Editing an antibody against a bacterial toxin

The target is a bacterial toxin: MKHYLLSPEAKTDITNIRQYTTQQWGKTQADKYILRLRERMRWLADNPMLGRARDEIKEGYRSFSEGDHVIFYRMAGSAIEVIGIPHQNMDIEQNLSSGNLLLPDIADYEPEDG

The starting antibody Fv, numbered sequentially along each chain: VH: QVQLQESGPGLVKPSETLSLTCTVSGGSISDGFYYWGWIRQPPGKGLEWIGSISYSGLTDYNPSLKSRVTISVDTSKNQFSLKMNSMTAADTAVYYCARDEPMQDKSTGDYGPGAFAYWGQGTLVTVSS VL: QSALTQPPSVSGAPGQRVAISCTGSSAKLIRNNNVHWYQQLPRTAPKLLIYGASNRLSGVPDRFSGSQSGTSASLVITGLQPEDEADYFCQSKELILNISVFGTGTKVTVL

Predicted starting complex, target first:
């Protein structure tokens, strides 16, 4: 069974996605969406060649869309490394090339799921 | 080749609970990262999505039915199931199970939102007083 | 009623062109190539025909084509054949909530 690893930027993306989705749809829906993203990342670890090659951004990068987000990853030995999870409407090529793969800002608030 | 087959009673009394099972063959629920769905069609009418479940138990339900629907999965039996409480005559329909899977866009190579690519034959459920 | 509206019926003679619209009640329902089309022959289960707005499933004749623009999607059948007489449903996937919505359905009649 292959694994996925989250970069520091991808971990930040997950936190921001959870906060934004909680604000818009509540904690239960945000938790379900985050689990759906994590299930997709696990599936990509088992099927890494099914994502679209994105060598035009950086050699070895691949992407796969889930919901409103794009999972960017690369091969990392027998695993994959998730580089970032930007929103679909973001200028991905510009942000990824600069190493600044961020979601639009959302208002901070306390998470309710604990 | 994956195949799906619905099973359960064809007749349900008003106010009672419908219980249907979909048995999957030619593939394993736990090998894929698919959603497994229930869709119904009243005689002579359109399709209504009831809900879906992943192999890990993540569920999504039609908001209009959510209060009386439970979908579950048993990966050891390669089955998933529908329970629908408080049945009425309006719930008379053909009930289908189907697999929702990612589909690759031929022009970009990207996978997009999933589609129901495999369907069971359907089973008629009549609610009769 | 349904958030995805289709005409109840369309008809054409063999060889003619018919088009079926699928219109969403809001811009969020039809976006990002999230519309699929199903054909349902009498007394059979639906079959996936077009996915991701415009992609034909393997084995589907090229006289079937799909497109998506704005809050609308369209299925076009050119060179209509007697075996195309069926019900056709669009379906969208709401991308965050993972909710599937089927259109109201269109009966295609071959004259």
């Amino acid at each position: 069974m292959k694994h996925y690893l989250l970069s520091p930027e991808a971990k930040t993306d997950i936190t921001n996605i959870r906060q934004y989705t909680t604000q818009q749809w509540g904690k239960t829906q945000a938790d379900k969406y985050i689990l759906r993203l994590r299930e997709r990342m696990r599936w990509l670890a088992d099927n890494p060649m099914l994502g679209r090659a994105r060598d035009e951004i950086k050699e070895g990068y691949r992407s796969f869309s889930e919901g409103d987000h794009v999972i960017f990853y690369r091969m990392a030995g027998s695993a994959i490394e998730v580089i970032g999870i930007p929103h679909q409407n973001m200028d991905i090529e510009q942000n990824l090339s600069s190493g600044n793969l961020l979601l639009p800002d959302i208002a901070d608030y306390e998470p309710e799921d604990g | 080749q994956v195949q799906l087959q619905e099973s359960g009673p064809g007749l349900v009394k008003p106010s009672e609970t419908l219980s249907l099972t979909c048995t999957v063959s030619g593939g394993s629920i736990s090998d894929g990262f698919y959603y497994w769905g229930w869709i119904r069609q009243p005689p002579g009418k359109g399709l209504e999505w009831i809900g879906s479940i992943s192999y890990s138990g993540l569920t999504d339900y039609n908001p209009s039915l959510k209060s009386r629907v439970t979908i579950s999965v048993d990966t050891s039996k390669n089955q998933f199931s529908l329970k629908m409480n408080s049945m009425t005559a309006a719930d008379t329909a053909v009930y289908y199970c189907a697999r929702d899977e990612p589909m690759q866009d031929k022009s970009t190579g990207d996978y997009g939102p999933g589609a129901f690519a495999y369907w069971g034959q359907g089973t008629l459920v009549t609610v009769s007083s | 009623q349904s958030a995805l509206t289709q005409p109840p019926s369309v008809s054409g003679a063999p060889g003619q062109r018919v088009a079926i619209s699928c219109t969403g009640s809001s811009a969020k329902l039809i976006r990002n190539n999230n519309v699929h089309w199903y054909q349902q022959l009498p007394r059979t289960a639906p079959k996936l025909l077009i996915y991701g707005a415009s992609n034909r499933l393997s084995g589907v004749p090229d006289r079937f084509s799909g497109s998506q623009s704005g809050t609308s999607a369209s299925l076009v059948i050119t060179g209509l054949q007697p075996e195309d007489e069926a019900d056709y449903f669009c379906q969208s996937k709401e991308l965050i909530l993972n909710i599937s919505v089927f259109g109201t359905g269109t009966k295609v009649t071959v004259l």

Every structure here, like every gain, loss or tie in binding, is computed rather than measured.

Would F to S at heavy position 33 loosen the antibody's hold? Prediction: unlikely; the hold probably stays about the same. Heavy F33, in CDR-H1, rests against target W43. Serine keeps that contact and adds a hydrogen bond, while heavy L58 picks up target R36. These additions may only offset the lost ring, and the starting design remains the current lead.

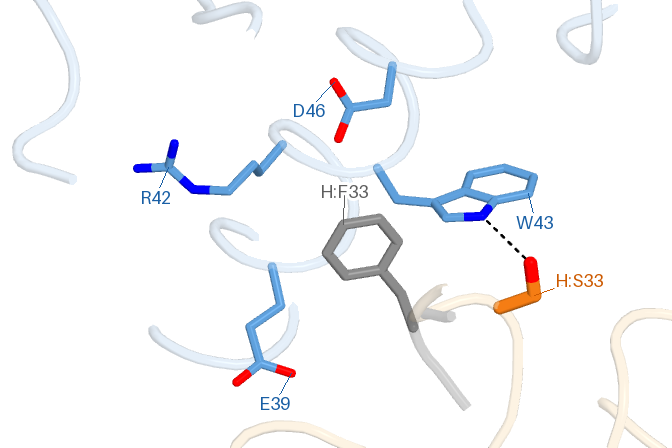
F to S at heavy position 33 near target E39 and W43, with the old side chain gray, the new one orange and target residues blue. Dashes in these pictures mark polar contacts in a single prediction; the discussion ignores those that don't recur across predictions.

Would a variant with F to H at heavy position 33 beat the current lead? Prediction: probably not; they would be about even. Histidine keeps a ring against target W43 and also hydrogen bonds to it. As with serine, the polar contact brings no clear benefit, so phenylalanine stays.

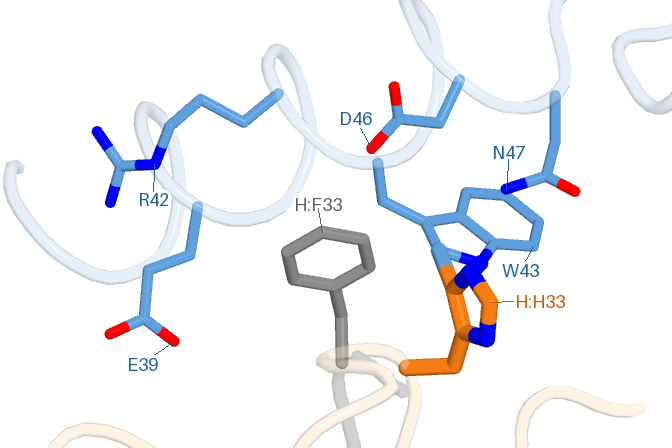
F to H at heavy position 33, beside target E39, R42 and W43.

Does P to K at heavy position 102 gain or lose affinity? Prediction: it gains affinity. The proline in CDR-H3 only grazes target R40 and F64. Lysine lies against target F64, hydrogen bonds to the backbone of S65 and forms a salt bridge with E66. Its long hydrocarbon stem and positive tip plausibly suit this aromatic and acidic stretch of strand. Elsewhere, light N32 gains a hydrogen bond to target D68, and heavy Y35 eases off target R36. This variant becomes the current lead.

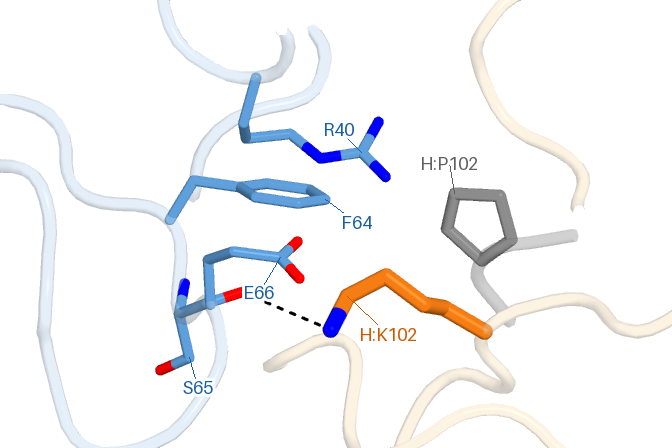
P to K at heavy position 102, with target F64, S65 and E66.

Would G to I at heavy position 32, with N to Q at light position 98, compromise the hold? Prediction: yes, it likely would. Isoleucine settles against target W43, which glycine hardly reaches, and glutamine keeps asparagine's contact with target R36. The contacts do not explain the decline, and neither edit is kept.

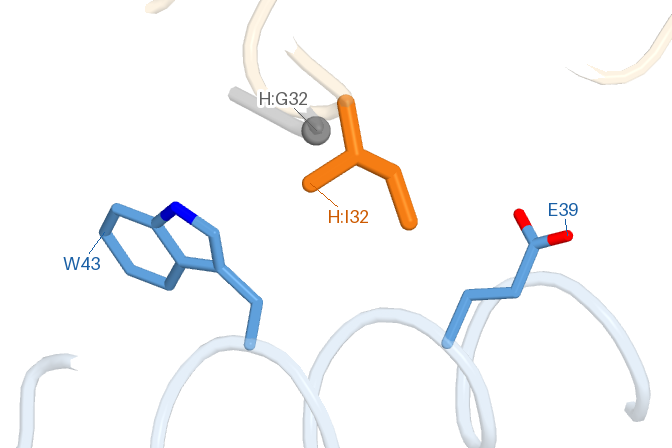
G to I at heavy position 32, near target E39 and W43.

If built, would a variant with N to K at light position 98 outbind the current lead? Prediction: probably not; it would fall far short. Light N98, in CDR-L3, sits against target R36. With lysine, the antibody cannot be placed reliably on the target. Repulsion between two positive side chains is a plausible cause, though added length could also matter, since glutamine here belongs to a losing variant too. Asparagine stays.

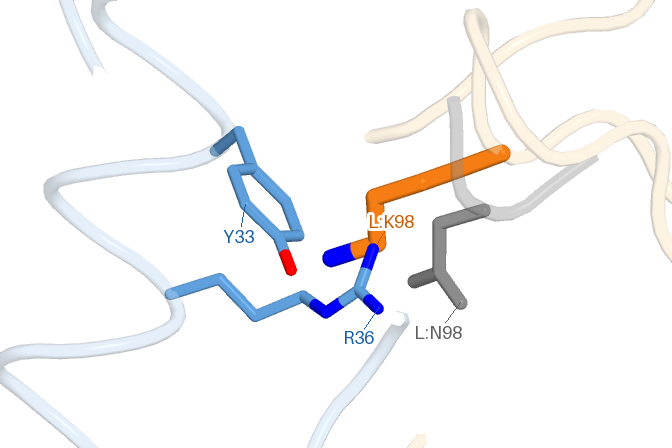
N to K at light position 98, overlaid on the earlier design's pose beside target Y33 and R36.

Does affinity rise or fall with D to S at heavy position 110? Prediction: it falls sharply. Aspartate forms a salt bridge with target R52, which the short, neutral serine scarcely reaches. The antibody shifts, losing hydrogen bonds from the heavy T108 backbone to target R52 and from light N32 to target D68. The aspartate appears to help anchor CDR-H3, and it is retained.

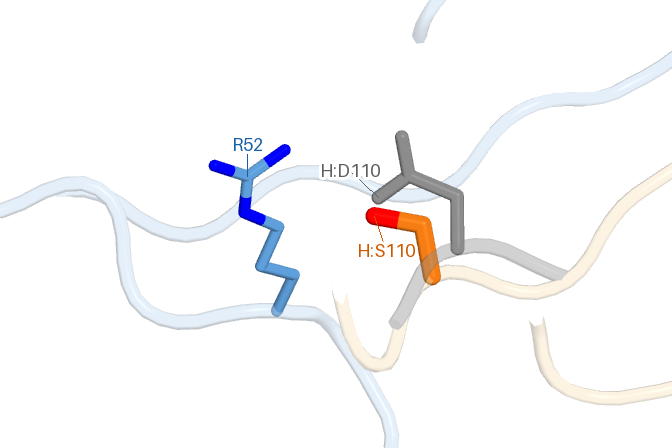
D to S at heavy position 110, next to target R52.

Would Y to S at heavy position 55 weaken the grip? Prediction: unlikely; the grip would probably tighten. This CDR-H2 tyrosine only brushes target E39 and R42, and serine makes no lasting contact. Light N32 also loses its hydrogen bond to target D68. The contacts offer no explanation, though removing a bulky, little-used ring may let the loop settle. The edit joins heavy K102 in the current lead.

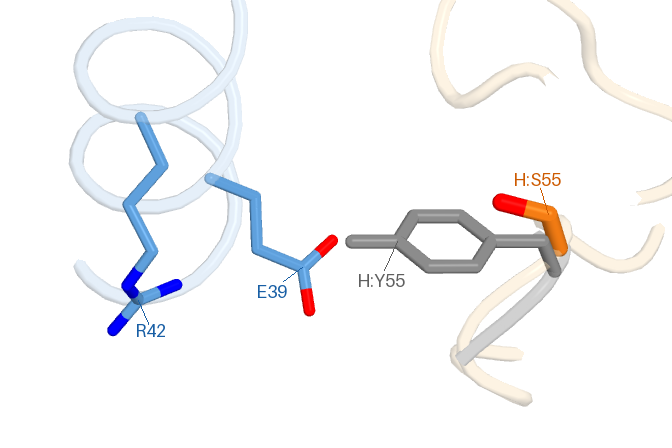
Y to S at heavy position 55, near target E39 and R42.

Would F to L at heavy position 33, plus L to M at heavy position 58, beat the current lead? Prediction: probably not; they would roughly tie. Leucine keeps phenylalanine's contacts with target R40 and W43 and adds E39. Methionine touches target L35 as well as R36. Both sites seem to tolerate these hydrophobic swaps, at least together, but neither edit is carried forward.

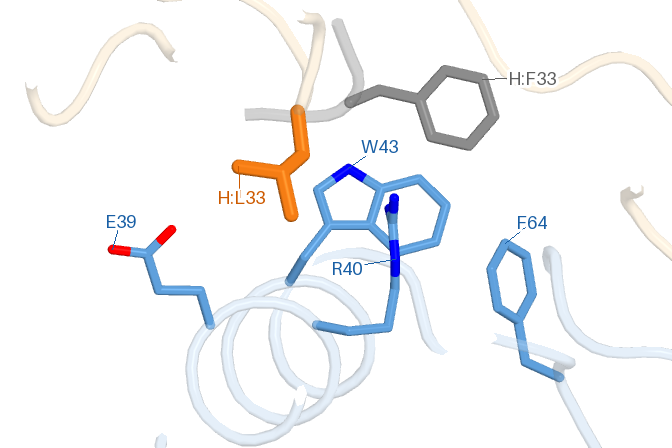
F to L at heavy position 33, among target E39, R40 and W43.

Does a variant with Y to F at heavy position 35 and I to V at light position 96 gain or lose affinity? Prediction: it gains. Without the hydroxyl, the heavy-chain ring goes from skimming target R36 to resting against it. Valine, one carbon smaller than isoleucine, preserves the contacts with target W25, Y33 and D68 and the backbone hydrogen bond to R36. The trimming may allow a closer fit, but neither edit can be credited alone. Both enter the current lead.

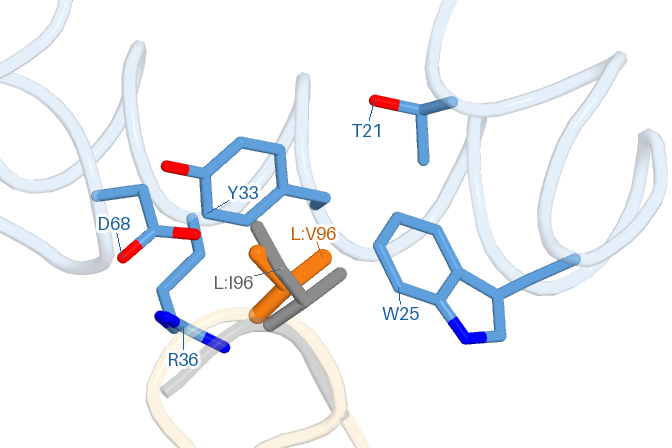
I to V at light position 96, with target W25, Y33, R36 and D68.

Would L to Y at heavy position 58, with V to Y at light position 96, compromise the hold? Prediction: yes, probably severely. Heavy Y58 hydrogen bonds to the backbone of target K32 but gives up leucine's contact with L35. Light Y96 keeps valine's partners and also reaches target Y20 and H69, while light N32 regains its bond to target D68. Despite the extra contacts, one or both rings may be too bulky. The pair is dropped.

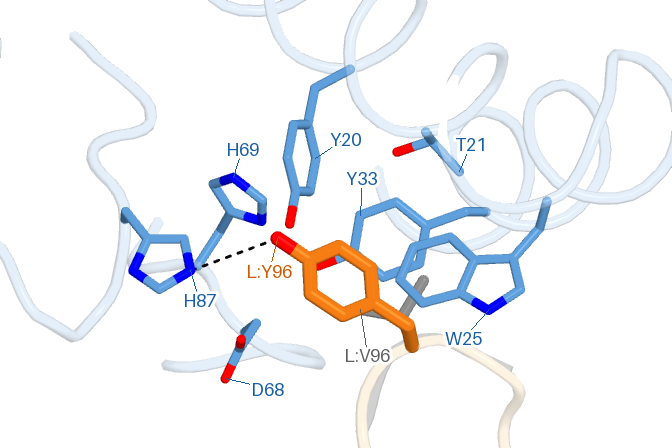
V to Y at light position 96, among target Y20, W25, Y33, D68 and H69.

Would a variant with only L to W at heavy position 58 outdo the current lead? Prediction: probably not; it would trail far behind. Leucine nestles against target K32, L35 and R36 on a helix, where even the charged residues offer hydrocarbon stems. Tryptophan retains only target L35. This isolated edit suggests that a large, rigid ring fits poorly here, so leucine stays.

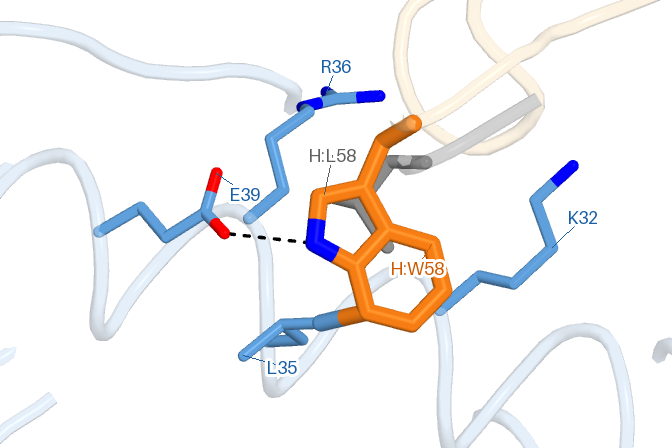
L to W at heavy position 58, beside target K32, L35 and R36.

Is affinity gained or lost with L to Y at heavy position 58 and L to S at light position 95? Prediction: a great deal is lost. This time tyrosine keeps all of leucine's partners while bonding to the target K32 backbone. Light S95 still contacts target R36 and G67 but trades packing against D68 for a hydrogen bond.

Elsewhere, heavy D110, which bonds to target S65 in the current lead, returns to target R52, and light N32 loses a hydrogen bond to target Q88. Ring bulk, lost hydrophobic surface or these rearrangements could be responsible. Neither edit is kept.

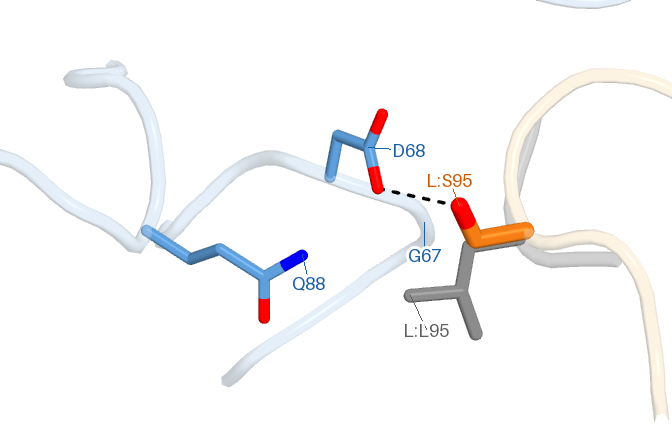
L to S at light position 95, near target G67, D68 and Q88.

Would T to M at heavy position 59, with L to F at light position 97, loosen the hold? Prediction: yes, it likely would. Heavy 59 keeps its backbone hydrogen bond to target K32, and light 97 still meets target W25 and Q29. Heavy L58 gains target E39, and light V96 gains a backbone bond to target Q29. However, light V96 leaves target Y33 and light N32 leaves target Q88. Those losses may outweigh the gains, and the current lead stands.

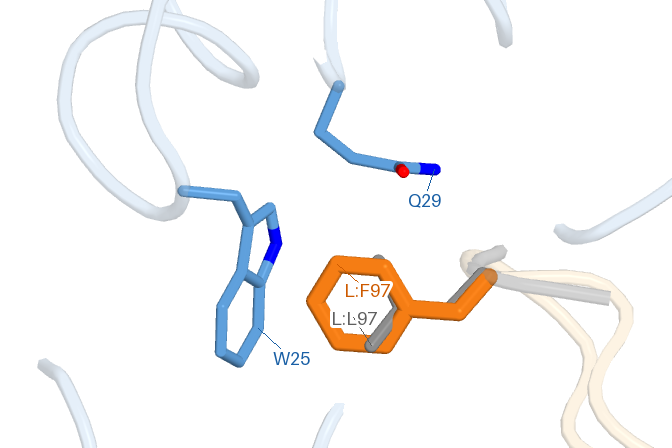
L to F at light position 97, with target W25 and Q29.

Would S to K at heavy position 56, plus L to Y at light position 97, beat the current lead? Prediction: probably not; it would be much weaker. Serine hydrogen bonds to target E39, whereas lysine merely leans on it, forming no salt bridge despite the opposite charge. Tyrosine keeps leucine's contacts with target W25 and Q29, and light V96 again gains a backbone bond to Q29. A ring at light 97 may be unwelcome, but no variant isolates it. Both edits are discarded.

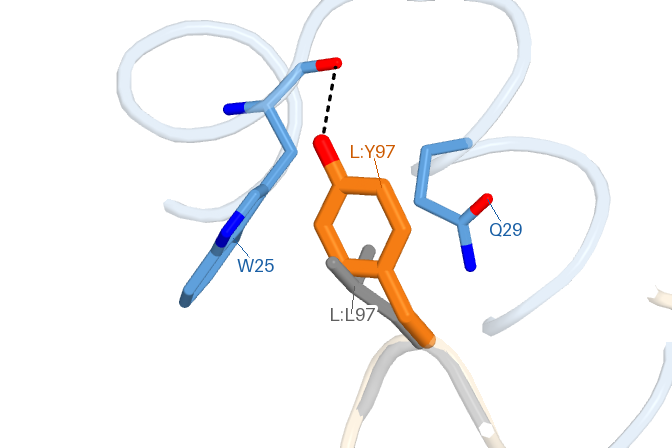
L to Y at light position 97, beside target W25 and Q29.

Does Y to I at heavy position 111 raise or lower affinity? Prediction: it lowers it. Isoleucine still touches target F64 and adds a backbone hydrogen bond to S65. Meanwhile, heavy D110 swaps its bonds to target S65 for the R52 salt bridge, and light L95 loses target D68. A flat ring may suit target F64 better than a branched side chain does. Tyrosine stays.

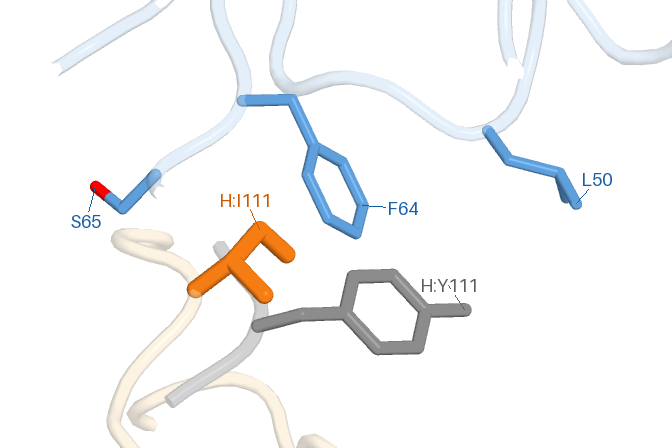
Y to I at heavy position 111, near target L50, F64 and S65.

Would S to G at heavy position 56 compromise the hold? Prediction: unlikely; it probably stays much the same. Glycine gives up the hydrogen bond to target E39 and has no stable contact of its own. That bond seems to contribute little, perhaps because water can replace it. The current lead is unchanged.

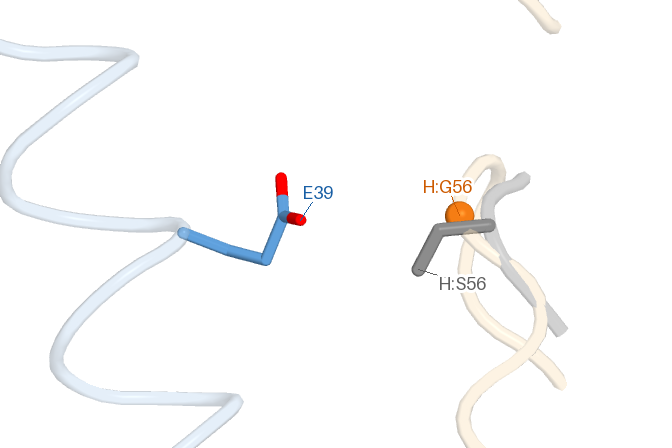
S to G at heavy position 56, next to target E39.

The best design overall carries Y to F at heavy position 35, Y to S at heavy position 55, P to K at heavy position 102 and I to V at light position 96. It is predicted to bind far better than the start, with a confidently modelled interface.

Its sequence is: VH: QVQLQESGPGLVKPSETLSLTCTVSGGSISDGFYFWGWIRQPPGKGLEWIGSISSSGLTDYNPSLKSRVTISVDTSKNQFSLKMNSMTAADTAVYYCARDEKMQDKSTGDYGPGAFAYWGQGTLVTVSS VL: QSALTQPPSVSGAPGQRVAISCTGSSAKLIRNNNVHWYQQLPRTAPKLLIYGASNRLSGVPDRFSGSQSGTSASLVITGLQPEDEADYFCQSKELVLNISVFGTGTKVTVL

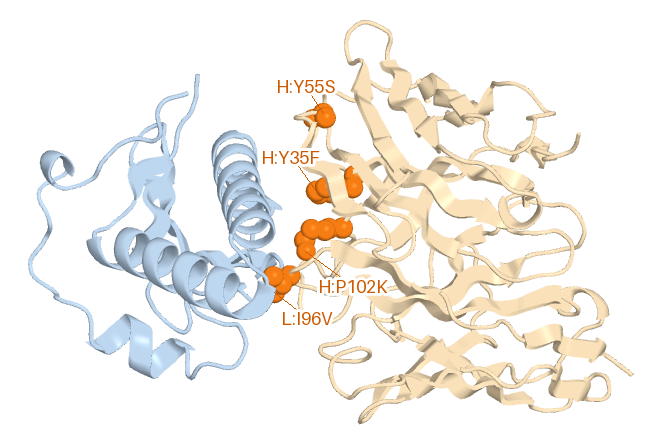
The final complex, with the target pale blue, the antibody pale orange and side chains that differ from the start as orange spheres.

Along the target strand, the predictions favor lysine at heavy 102 and tyrosine at heavy 111 against F64, with aspartate at heavy 110 bonding to target S65 or, in some poses, R52. Against the helices, they favor a medium-sized hydrophobic residue at heavy 58, phenylalanine at heavy 35 paired with valine at light 96, and neutral asparagine at light 98 beside target R36. Leucines at light 95 and 97 complete the packing. Salt bridges from heavy D60 to target K32 and from light R31 to target D68 are also present, though no variant tests them.

Heavy 55 fares better with serine than tyrosine, heavy 33 accepts several side chains, and heavy 56 can spare its hydrogen bond. The predictions argue against lysine at light 98, removing the acid at heavy 110 and large rings at heavy 58. Rings at light 96 and 97 are also suspect, though only from paired edits. Here, modelled binding seems to depend more on well-sized side chains than on extra contacts.